The target was a DUF4440 domain-containing protein from Bacillaceae. Its binding site combined a helical face, carrying both charged and hydrophobic side chains, with neighbouring strands and loops.

Target sequence: MDTDFAVLQNTFKKLEECLLQPEIRKSAEELDQLLADDFLEITSTGKRKDKRDCMDGLDIPEMKLSHFSIRILGEGIVQTIYTIQIFERKTLRSSIWRFDGLRWQMIFHQGTVAE

The starting binder was a 121-residue nanobody: DVQLVESGGGLVQAGGSLRLSCAASGFTLRYDILYWGRQAPGKGREWVSDISPVRGLPYYASSVKGRFTISRDNAKNTLYLQMNNLKPEDTALYYCVKLDVPKAGTIESVWGQGTQVTVSS

A model of the two together, with the target as the first chain:
Amino acid sequence: MDTDFAVLQNTFKKLEECLLQPEIRKSAEELDQLLADDFLEITSTGKRKDKRDCMDGLDIPEMKLSHFSIRILGEGIVQTIYTIQIFERKTLRSSIWRFDGLRWQMIFHQGTVAE
Amino acid sequence: DVQLVESGGGLVQAGGSLRLSCAASGFTLRYDILYWGRQAPGKGREWVSDISPVRGLPYYASSVKGRFTISRDNAKNTLYLQMNNLKPEDTALYYCVKLDVPKAGTIESVWGQGTQVTVSS
């Protein structure tokens, strides 16, 4: 029982960590696998972005993921909650992942500057 | 109906190798969440290894990292565990587990019967 939840949580941690990799973030093919067509992001600076906006890719500095947890919101719906640190800057992040009958894809992501 | 059938266990001397198979039916292995677990006599269940959906990135418990290799063959719908440099402490019943799609309030799973690995000193 505890093992099943831990495997589930680590699966989503690994998926989130993939999206932090520069080579993945620069690859339209990889992003297409991980982001749903209806994906929506609200950035930590208050901008709204969709899947097309993210497919351009950006070079970003090394990011450290910590304090990772999940909540099961419903059948095939998982929320991730974690902290991203870029050197001295910290943001709190949340994503919503949906199973579409075939695969898991992120449908929503929001970052918030941490105190 | 979902079934998982493990095979490839046996008796082997320390330092030896075995390759376990988990044949899956009733679902498509590539996109689901599966893992290898084991249970030694008188001990609780221990997670051994899993492979990420889609990308197939492998992950291992610290006790087996560098010695075990997980892989999958999507065409055969089969998950594998190559076990090298086996030690007596690897002796256990090895089983694969598929997590059902999580639902509010529960996580359910399907288990195989397991395959026994016994490592003699």

None of these binders was made or assayed, so every structure and outcome here is a computed prediction. Each mutant was built on the best design so far, called the parent.

## Mutant 1: p.Tyr35Trp

Binder Tyr35, in CDR1, lay against target Thr3 and Val7 and hydrogen-bonded to Asp4. The p.Tyr35Trp mutant was predicted to bind less strongly and was dropped. Tryptophan kept the packing but lost the hydrogen bond, suggesting that the tyrosine hydroxyl mattered.

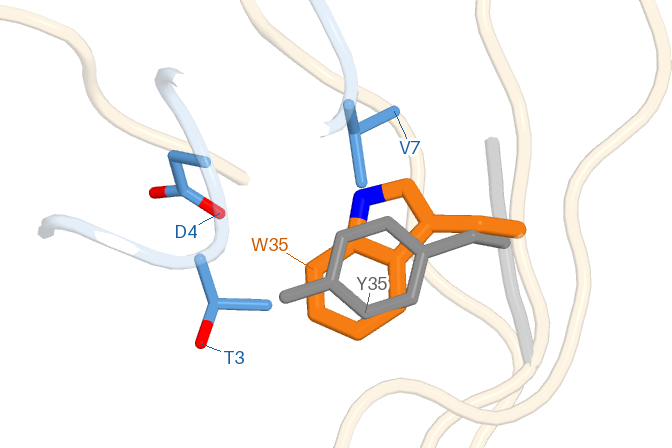
The p.Tyr35Trp substitution, with the old side chain gray, the new one orange, and target Thr3, Asp4 and Val7 blue. Dashes in these pictures mark polar contacts in a single prediction; only those that persist from model to model count as bonds in the text.

## Mutant 2: p.Leu57Phe and p.Ser109Asp

Binder Leu57, in CDR2, grazed target Cys18, while Ser109, in CDR3, hydrogen-bonded to target Asp4. The pair's computed effect on binding was strongly unfavorable, and the parent stayed. The mutant could not be placed reliably. Repulsion between the new carboxylate and target Asp4 was a plausible cause, although the phenylalanine may have contributed.

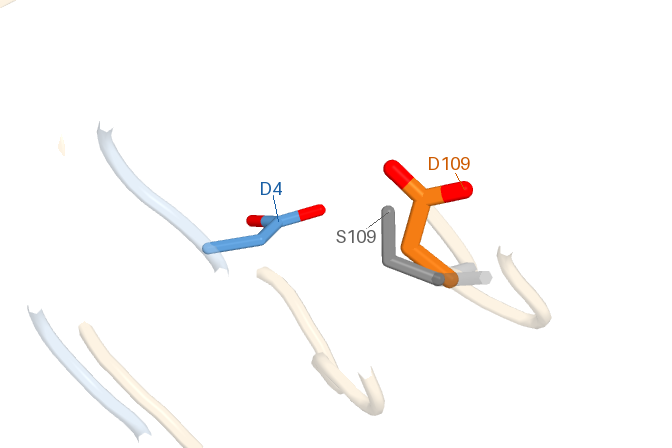
The p.Ser109Asp substitution beside target Asp4, overlaid on the parent's pose.

## Mutant 3: p.Leu99Phe and p.Ser109Tyr

In the binder's CDR3, Leu99 touched target Asp4, Val7 and Leu8, and Ser109 bonded to Asp4. Relative to the parent, these substitutions made the modelled interaction weaker and were discarded. Of those target residues, the phenylalanine touched only Leu8, and the tyrosine merely rested against Asp4. The binder shifted, perhaps to accommodate two rings, gaining bonds to target Glu30 and Leu102 but losing the one from its own Tyr35 to Asp4.

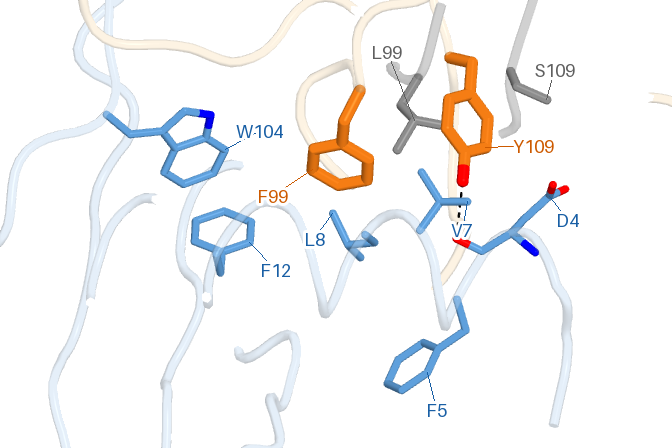
The p.Leu99Phe and p.Ser109Tyr substitutions among target Asp4, Phe5, Val7, Leu8, Phe12 and Trp104.

## Mutant 4: p.Tyr31Phe

Binder Tyr31, in CDR1, rested on target Leu102 and Arg103. Under p.Tyr31Phe, the predicted interaction was essentially unaffected, so the parent was kept. Phenylalanine made the same contacts, implying that this hydroxyl added little.

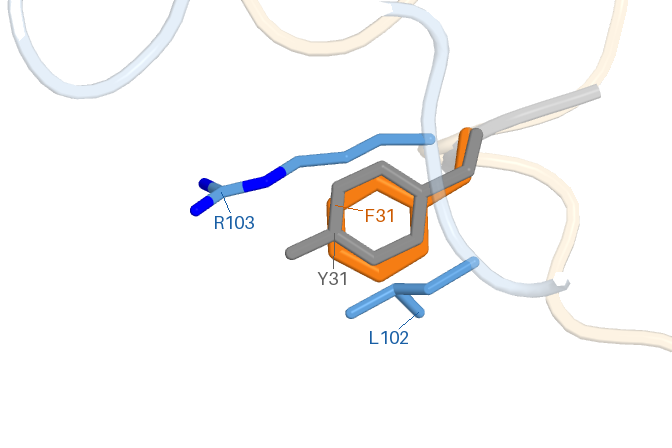
The p.Tyr31Phe substitution beside target Leu102 and Arg103.

## Mutant 5: p.Ile33Gln

Binder Ile33, also in CDR1, sat against target Thr11. In the model, p.Ile33Gln seemed to disfavor complex formation, and isoleucine stayed. Glutamine still reached Thr11, so the contacts did not explain the loss. A polar amide may have been poorly suited to the largely hydrophobic surroundings.

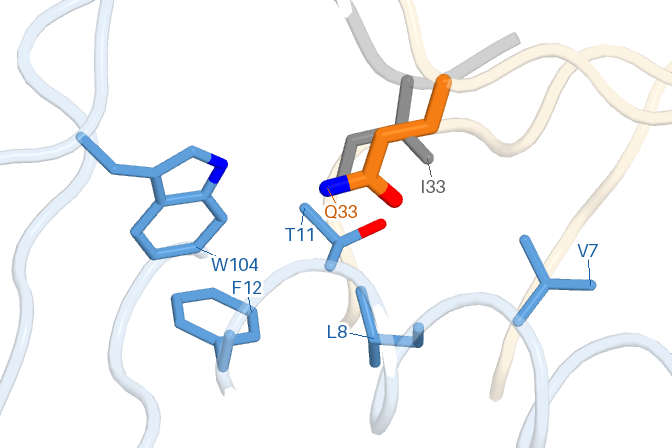
The p.Ile33Gln substitution among target Val7, Leu8, Thr11, Phe12 and Trp104.

## Mutant 6: p.Tyr59Leu and p.Ser109Glu

Binder Tyr59, in CDR2, lay along target Lys14, while binder Ser109 bonded to target Asp4. With both replaced, expected affinity fell sharply, and the parent stood. The binder adopted a different pose, its leucine meeting target Glu88 and Arg89 and its glutamate finding no stable partner. An acid facing Asp4, the loss of the ring beside Lys14, or both could have undermined the original arrangement.

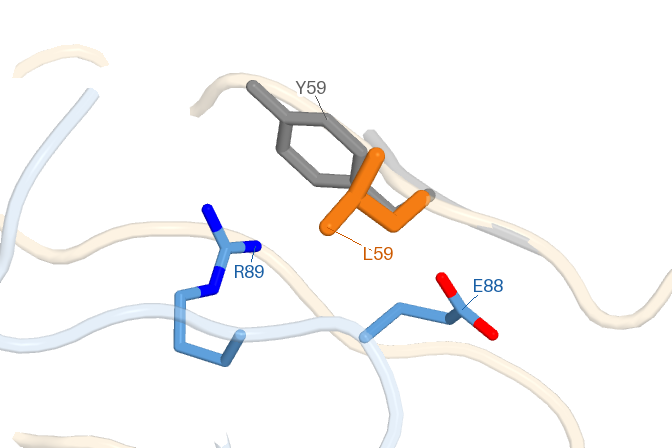
The p.Tyr59Leu substitution near target Glu88 and Arg89, with the parent overlaid on the mutant's pose.

## Mutant 7: p.Ile107Met and p.Ser109His

Binder Ile107, in CDR3, nestled among target Asp4, Phe5, Leu8 and Ile72, and binder Ser109 bonded to that same aspartate. The double mutant was predicted to bind much less strongly and was set aside. Yet methionine kept the same neighbours, and histidine both touched and hydrogen-bonded to Asp4. The contacts offered no explanation, though methionine's flexibility or histidine's bulk might have been costly.

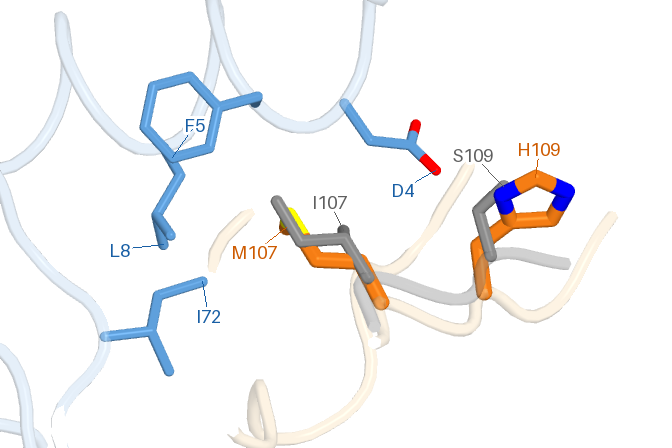
The p.Ile107Met and p.Ser109His substitutions with target Asp4, Phe5, Leu8 and Ile72.

## Mutant 8: p.Tyr31Asn and p.Ala104Arg

Binder Tyr31 contacted target Leu102 and Arg103, while Ala104, in CDR3, brushed target Ile72, Gly74 and Glu75. The computed effect on binding was favorable, and this mutant became the parent. Binder Asn31 preserved the packing and added a hydrogen bond to the backbone of target Leu102, whereas the new arginine only skimmed target Ile72, Leu73 and Gly74. Asparagine looked the likelier contributor, but this pair could not establish that.

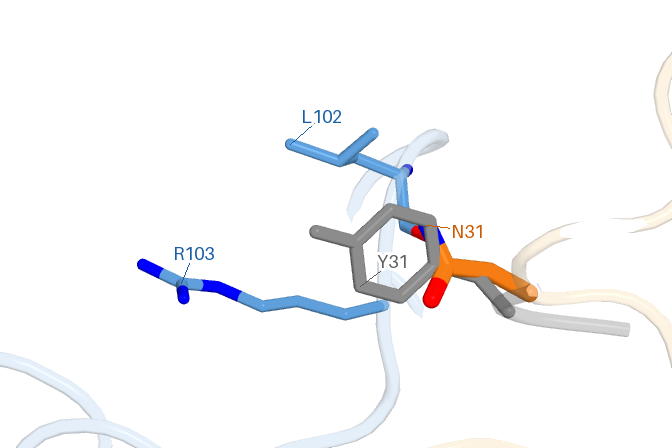
The p.Tyr31Asn substitution beside target Leu102 and Arg103.

## Mutant 9: p.Tyr35Ile

Binder Tyr35 still touched target Thr3 and Val7 and bonded to Asp4. Relative to the new parent, p.Tyr35Ile made the predicted interaction far weaker and was rejected. No trustworthy pose emerged. A short, branched hydrocarbon presumably replaced neither the ring's reach nor its hydroxyl.

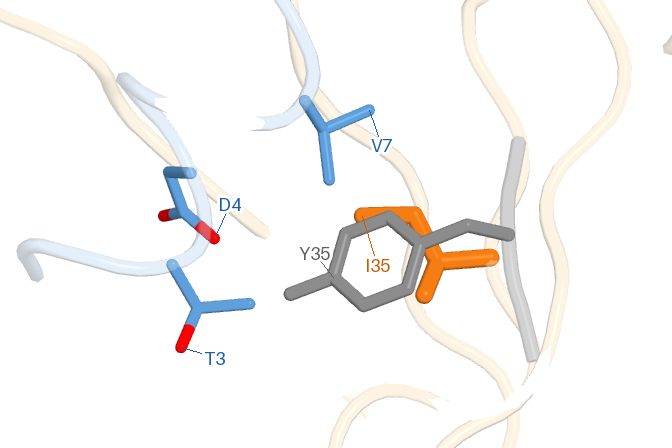
The p.Tyr35Ile substitution with target Thr3, Asp4 and Val7.

## Mutant 10: p.Ser52Asp and p.Lys103Arg

Binder Ser52, in CDR2, had no consistent partner, and Lys103, in CDR3, leaned on target Glu75. With these substitutions, the modelled interaction was favored, and both were carried forward. The aspartate only grazed target Leu15, and the arginine brushed target Ile72, Gly74 and Glu75.

Elsewhere, binder Ile33 gained target Phe12 and Trp104, and binder Pro53 also reached that tryptophan, while binder Val101 and Pro102 gave up some packing. The benefit may therefore have come from a resettling of the interface, attributable to neither substitution alone.

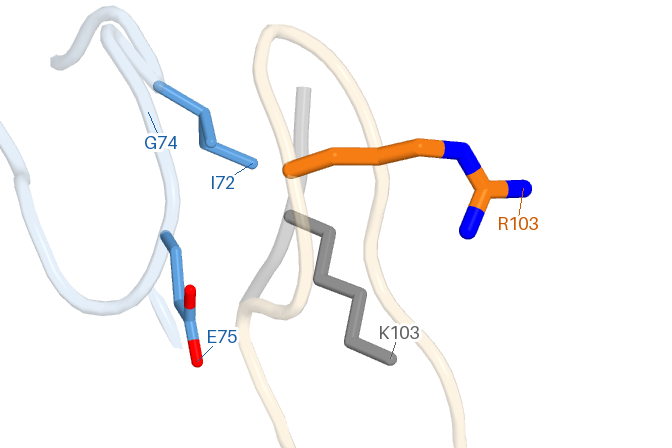
The p.Lys103Arg substitution near target Ile72, Gly74 and Glu75.

## Mutant 11: p.Asn31His and p.Arg104Pro

Binder Asn31 touched target Leu102 and Arg103 and bonded to the leucine's backbone, while binder Arg104 now rested on target Leu73. The substitutions seemed to leave predicted complex formation unaffected, and the parent remained. Histidine kept only the packing against Leu102, and proline touched target Leu73 and Gly74. Either the backbone hydrogen bond was worth little or the changes offset each other.

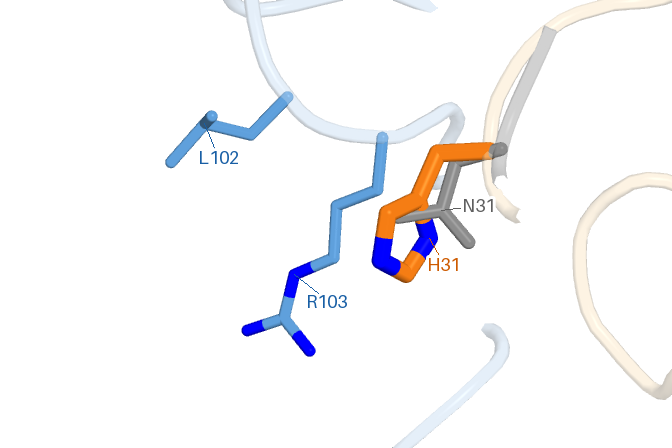
The p.Asn31His substitution beside target Leu102 and Arg103.

## Mutant 12: p.Arg103Lys and p.Arg104Pro

Binder Arg103 skimmed target Ile72, Gly74 and Glu75, and binder Arg104 lay on target Leu73. With both replaced, expected affinity stayed about level, so neither change was adopted. Lysine made the same light contacts, and proline met target Leu73 and Gly74. Neither guanidinium group appeared essential.

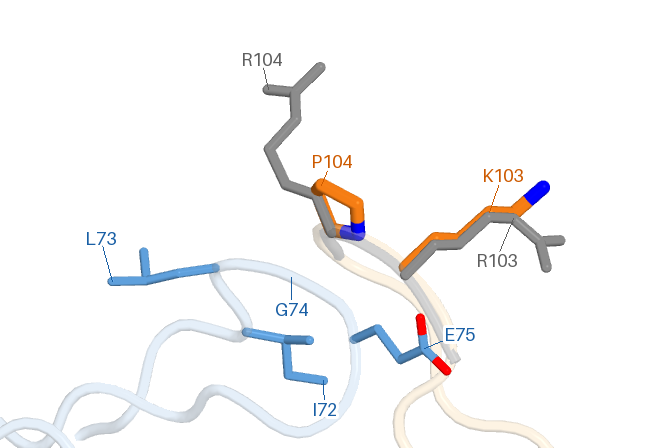
The p.Arg103Lys and p.Arg104Pro substitutions along target Ile72, Leu73, Gly74 and Glu75.

## Mutant 13: p.Tyr35Ile and p.Tyr59Pro

Binder Tyr35 engaged target Thr3, Asp4 and Val7, and binder Tyr59 flanked target Lys14. This mutant was predicted to bind far less strongly and was dropped. Its placement was uncertain. Since p.Tyr35Ile alone had been similarly damaging in an earlier parent, any added cost of the proline could not be judged.

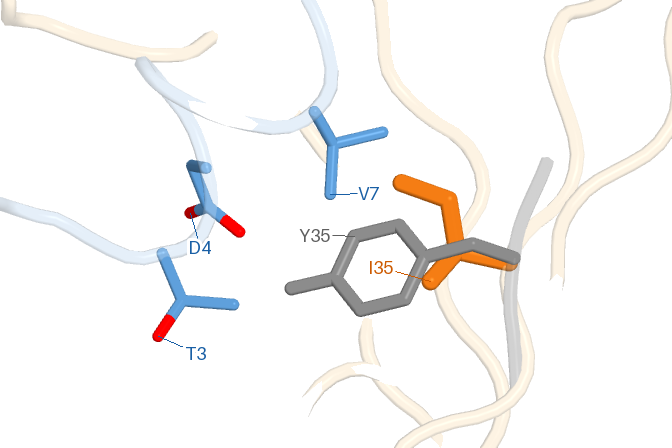
The p.Tyr35Ile substitution with target Thr3, Asp4 and Val7, overlaid on the parent's pose.

## Mutant 14: p.Pro53Gln and p.Gly105Phe

Binder Pro53, in CDR2, sat against target Thr11 and Trp104, while Gly105, in CDR3, shared a main-chain hydrogen bond with target Ile72. The computed effect on binding was markedly unfavorable, and the parent was retained. Neither new residue held a lasting contact, and binder Ile33 lost target Phe12 and Trp104, although binder Val101 and Pro102 gained contacts. The loops may have needed proline's rigidity, glycine's close approach to the strand, or both.

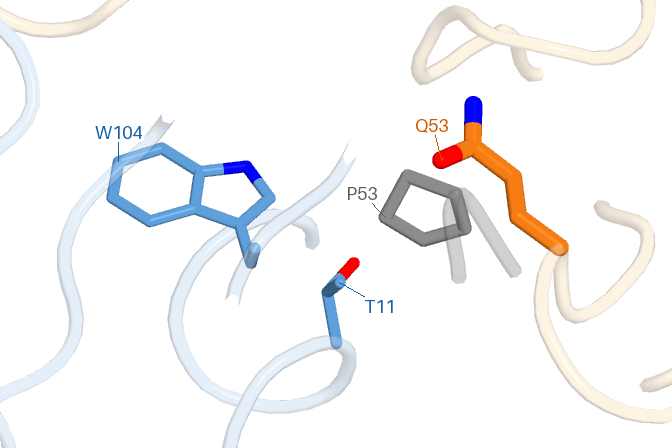
The p.Pro53Gln substitution near target Thr11 and Trp104.

## Mutant 15: p.Arg104Ala

Binder Arg104 rested on target Leu73. Relative to the parent, p.Arg104Ala made the predicted interaction neither stronger nor weaker, and arginine stayed. Alanine touched Leu73 too, so the long side chain seemed dispensable. That pointed toward p.Tyr31Asn as the useful half of mutant 8, although the background had since changed.

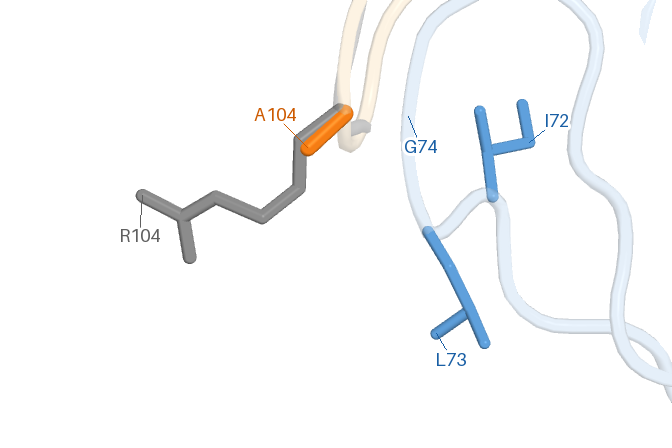
The p.Arg104Ala substitution beside target Ile72, Leu73 and Gly74.

## Mutant 16: p.Leu99Pro and p.Ser109Gly

Binder Leu99 covered target Asp4, Val7 and Leu8, and binder Ser109 bonded to the aspartate. Under these substitutions, the modelled interaction was heavily disfavored, and the parent stood. No dependable pose was found. Besides removing packing surface and a hydroxyl, proline and glycine may have disturbed the backbone at the base of CDR3.

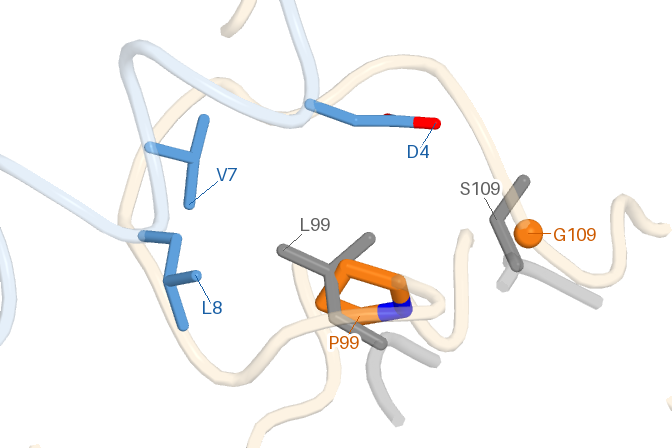
The p.Leu99Pro and p.Ser109Gly substitutions with target Asp4, Val7 and Leu8, overlaid on the parent's pose.

## Mutant 17: p.Asp32Tyr

Binder Asp32, in CDR1, made only glancing contact with target Phe99. With p.Asp32Tyr, predicted affinity increased, and the mutant became the parent. Tyrosine packed against that phenylalanine, probably a better match for a nonpolar ring than a carboxylate had been. The gain came even though binder Asn31 lost its bond to target Leu102 and its contact with target Arg103, and binder Ile33 lost target Phe12.

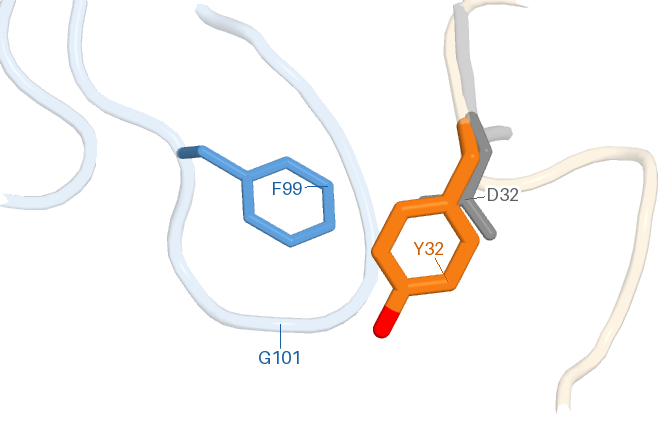
The p.Asp32Tyr substitution beside target Phe99 and Gly101.

## Mutant 18: p.Gly105Thr and p.Thr106Tyr

Binder Gly105 bonded backbone to backbone with target Ile72, which binder Thr106 just brushed. The double mutant was predicted to bind less strongly and was not kept. Both new residues only grazed Ile72, and the main-chain bond disappeared, as did another between binder Val101 and target Gly76, despite some new packing nearby. As in mutant 14, a side chain at position 105 may have displaced the loop, though the glycine was never replaced alone.

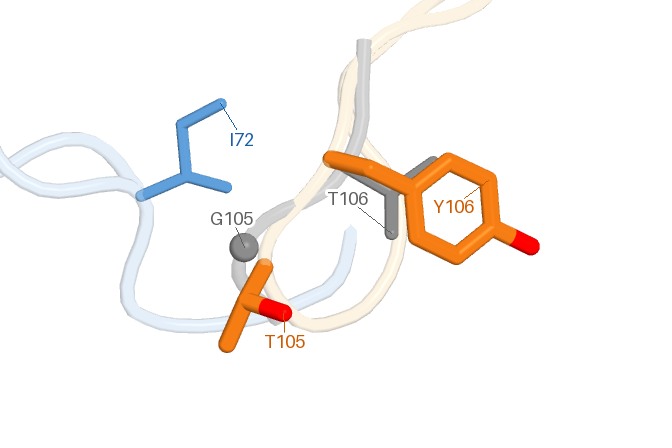
The p.Gly105Thr and p.Thr106Tyr substitutions beside target Ile72.

## The resulting design

Mutant 17 was the best overall, with far better predicted binding than the start. It carried p.Tyr31Asn, p.Asp32Tyr, p.Ser52Asp, p.Lys103Arg and p.Ala104Arg, and its interface was modelled with confidence.

Final sequence: DVQLVESGGGLVQAGGSLRLSCAASGFTLRNYILYWGRQAPGKGREWVSDIDPVRGLPYYASSVKGRFTISRDNAKNTLYLQMNNLKPEDTALYYCVKLDVPRRGTIESVWGQGTQVTVSS

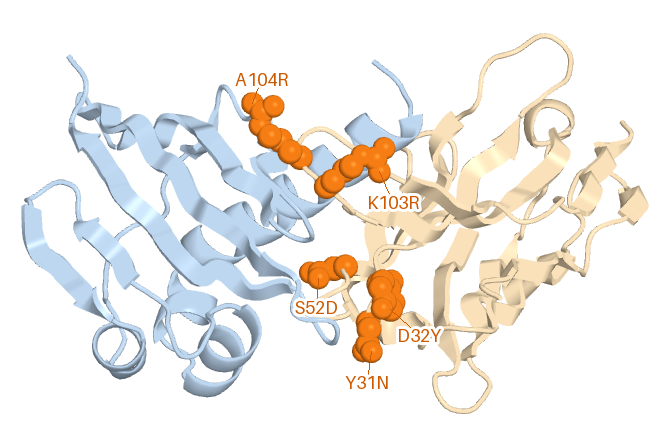
The whole final complex, with the target pale blue, the binder pale orange, and side chains differing from the start as orange spheres.

The predictions favored a binder that surrounded target Asp4 with polar partners: hydrogen bonds from Tyr35 and Ser109, and a salt bridge from framework Arg45. Beside these, the binder's aliphatic Ile33, Leu99, Val101 and Ile107 covered the patch around target Val7, Leu8, Thr11 and Trp104, and an aromatic residue at binder position 32 suited target Phe99. CDR2 contributed packing through Pro53, Val54 and Tyr59, with salt bridges from Asp50 to target Lys14 and from Arg55 to target Glu30. The backbones of binder Val101 and Gly105 bonded to target Gly76 and Ile72, respectively, while binder positions 31, 103 and 104 tolerated some variety.

The predictions argued most directly against replacing binder Tyr35 or putting polar glutamine at position 33. On the less certain evidence of paired substitutions, they also favored keeping leucine at 99, glycine at 105 and a small hydroxyl side chain at 109, avoiding acidic or bulky residues in that position facing target Asp4.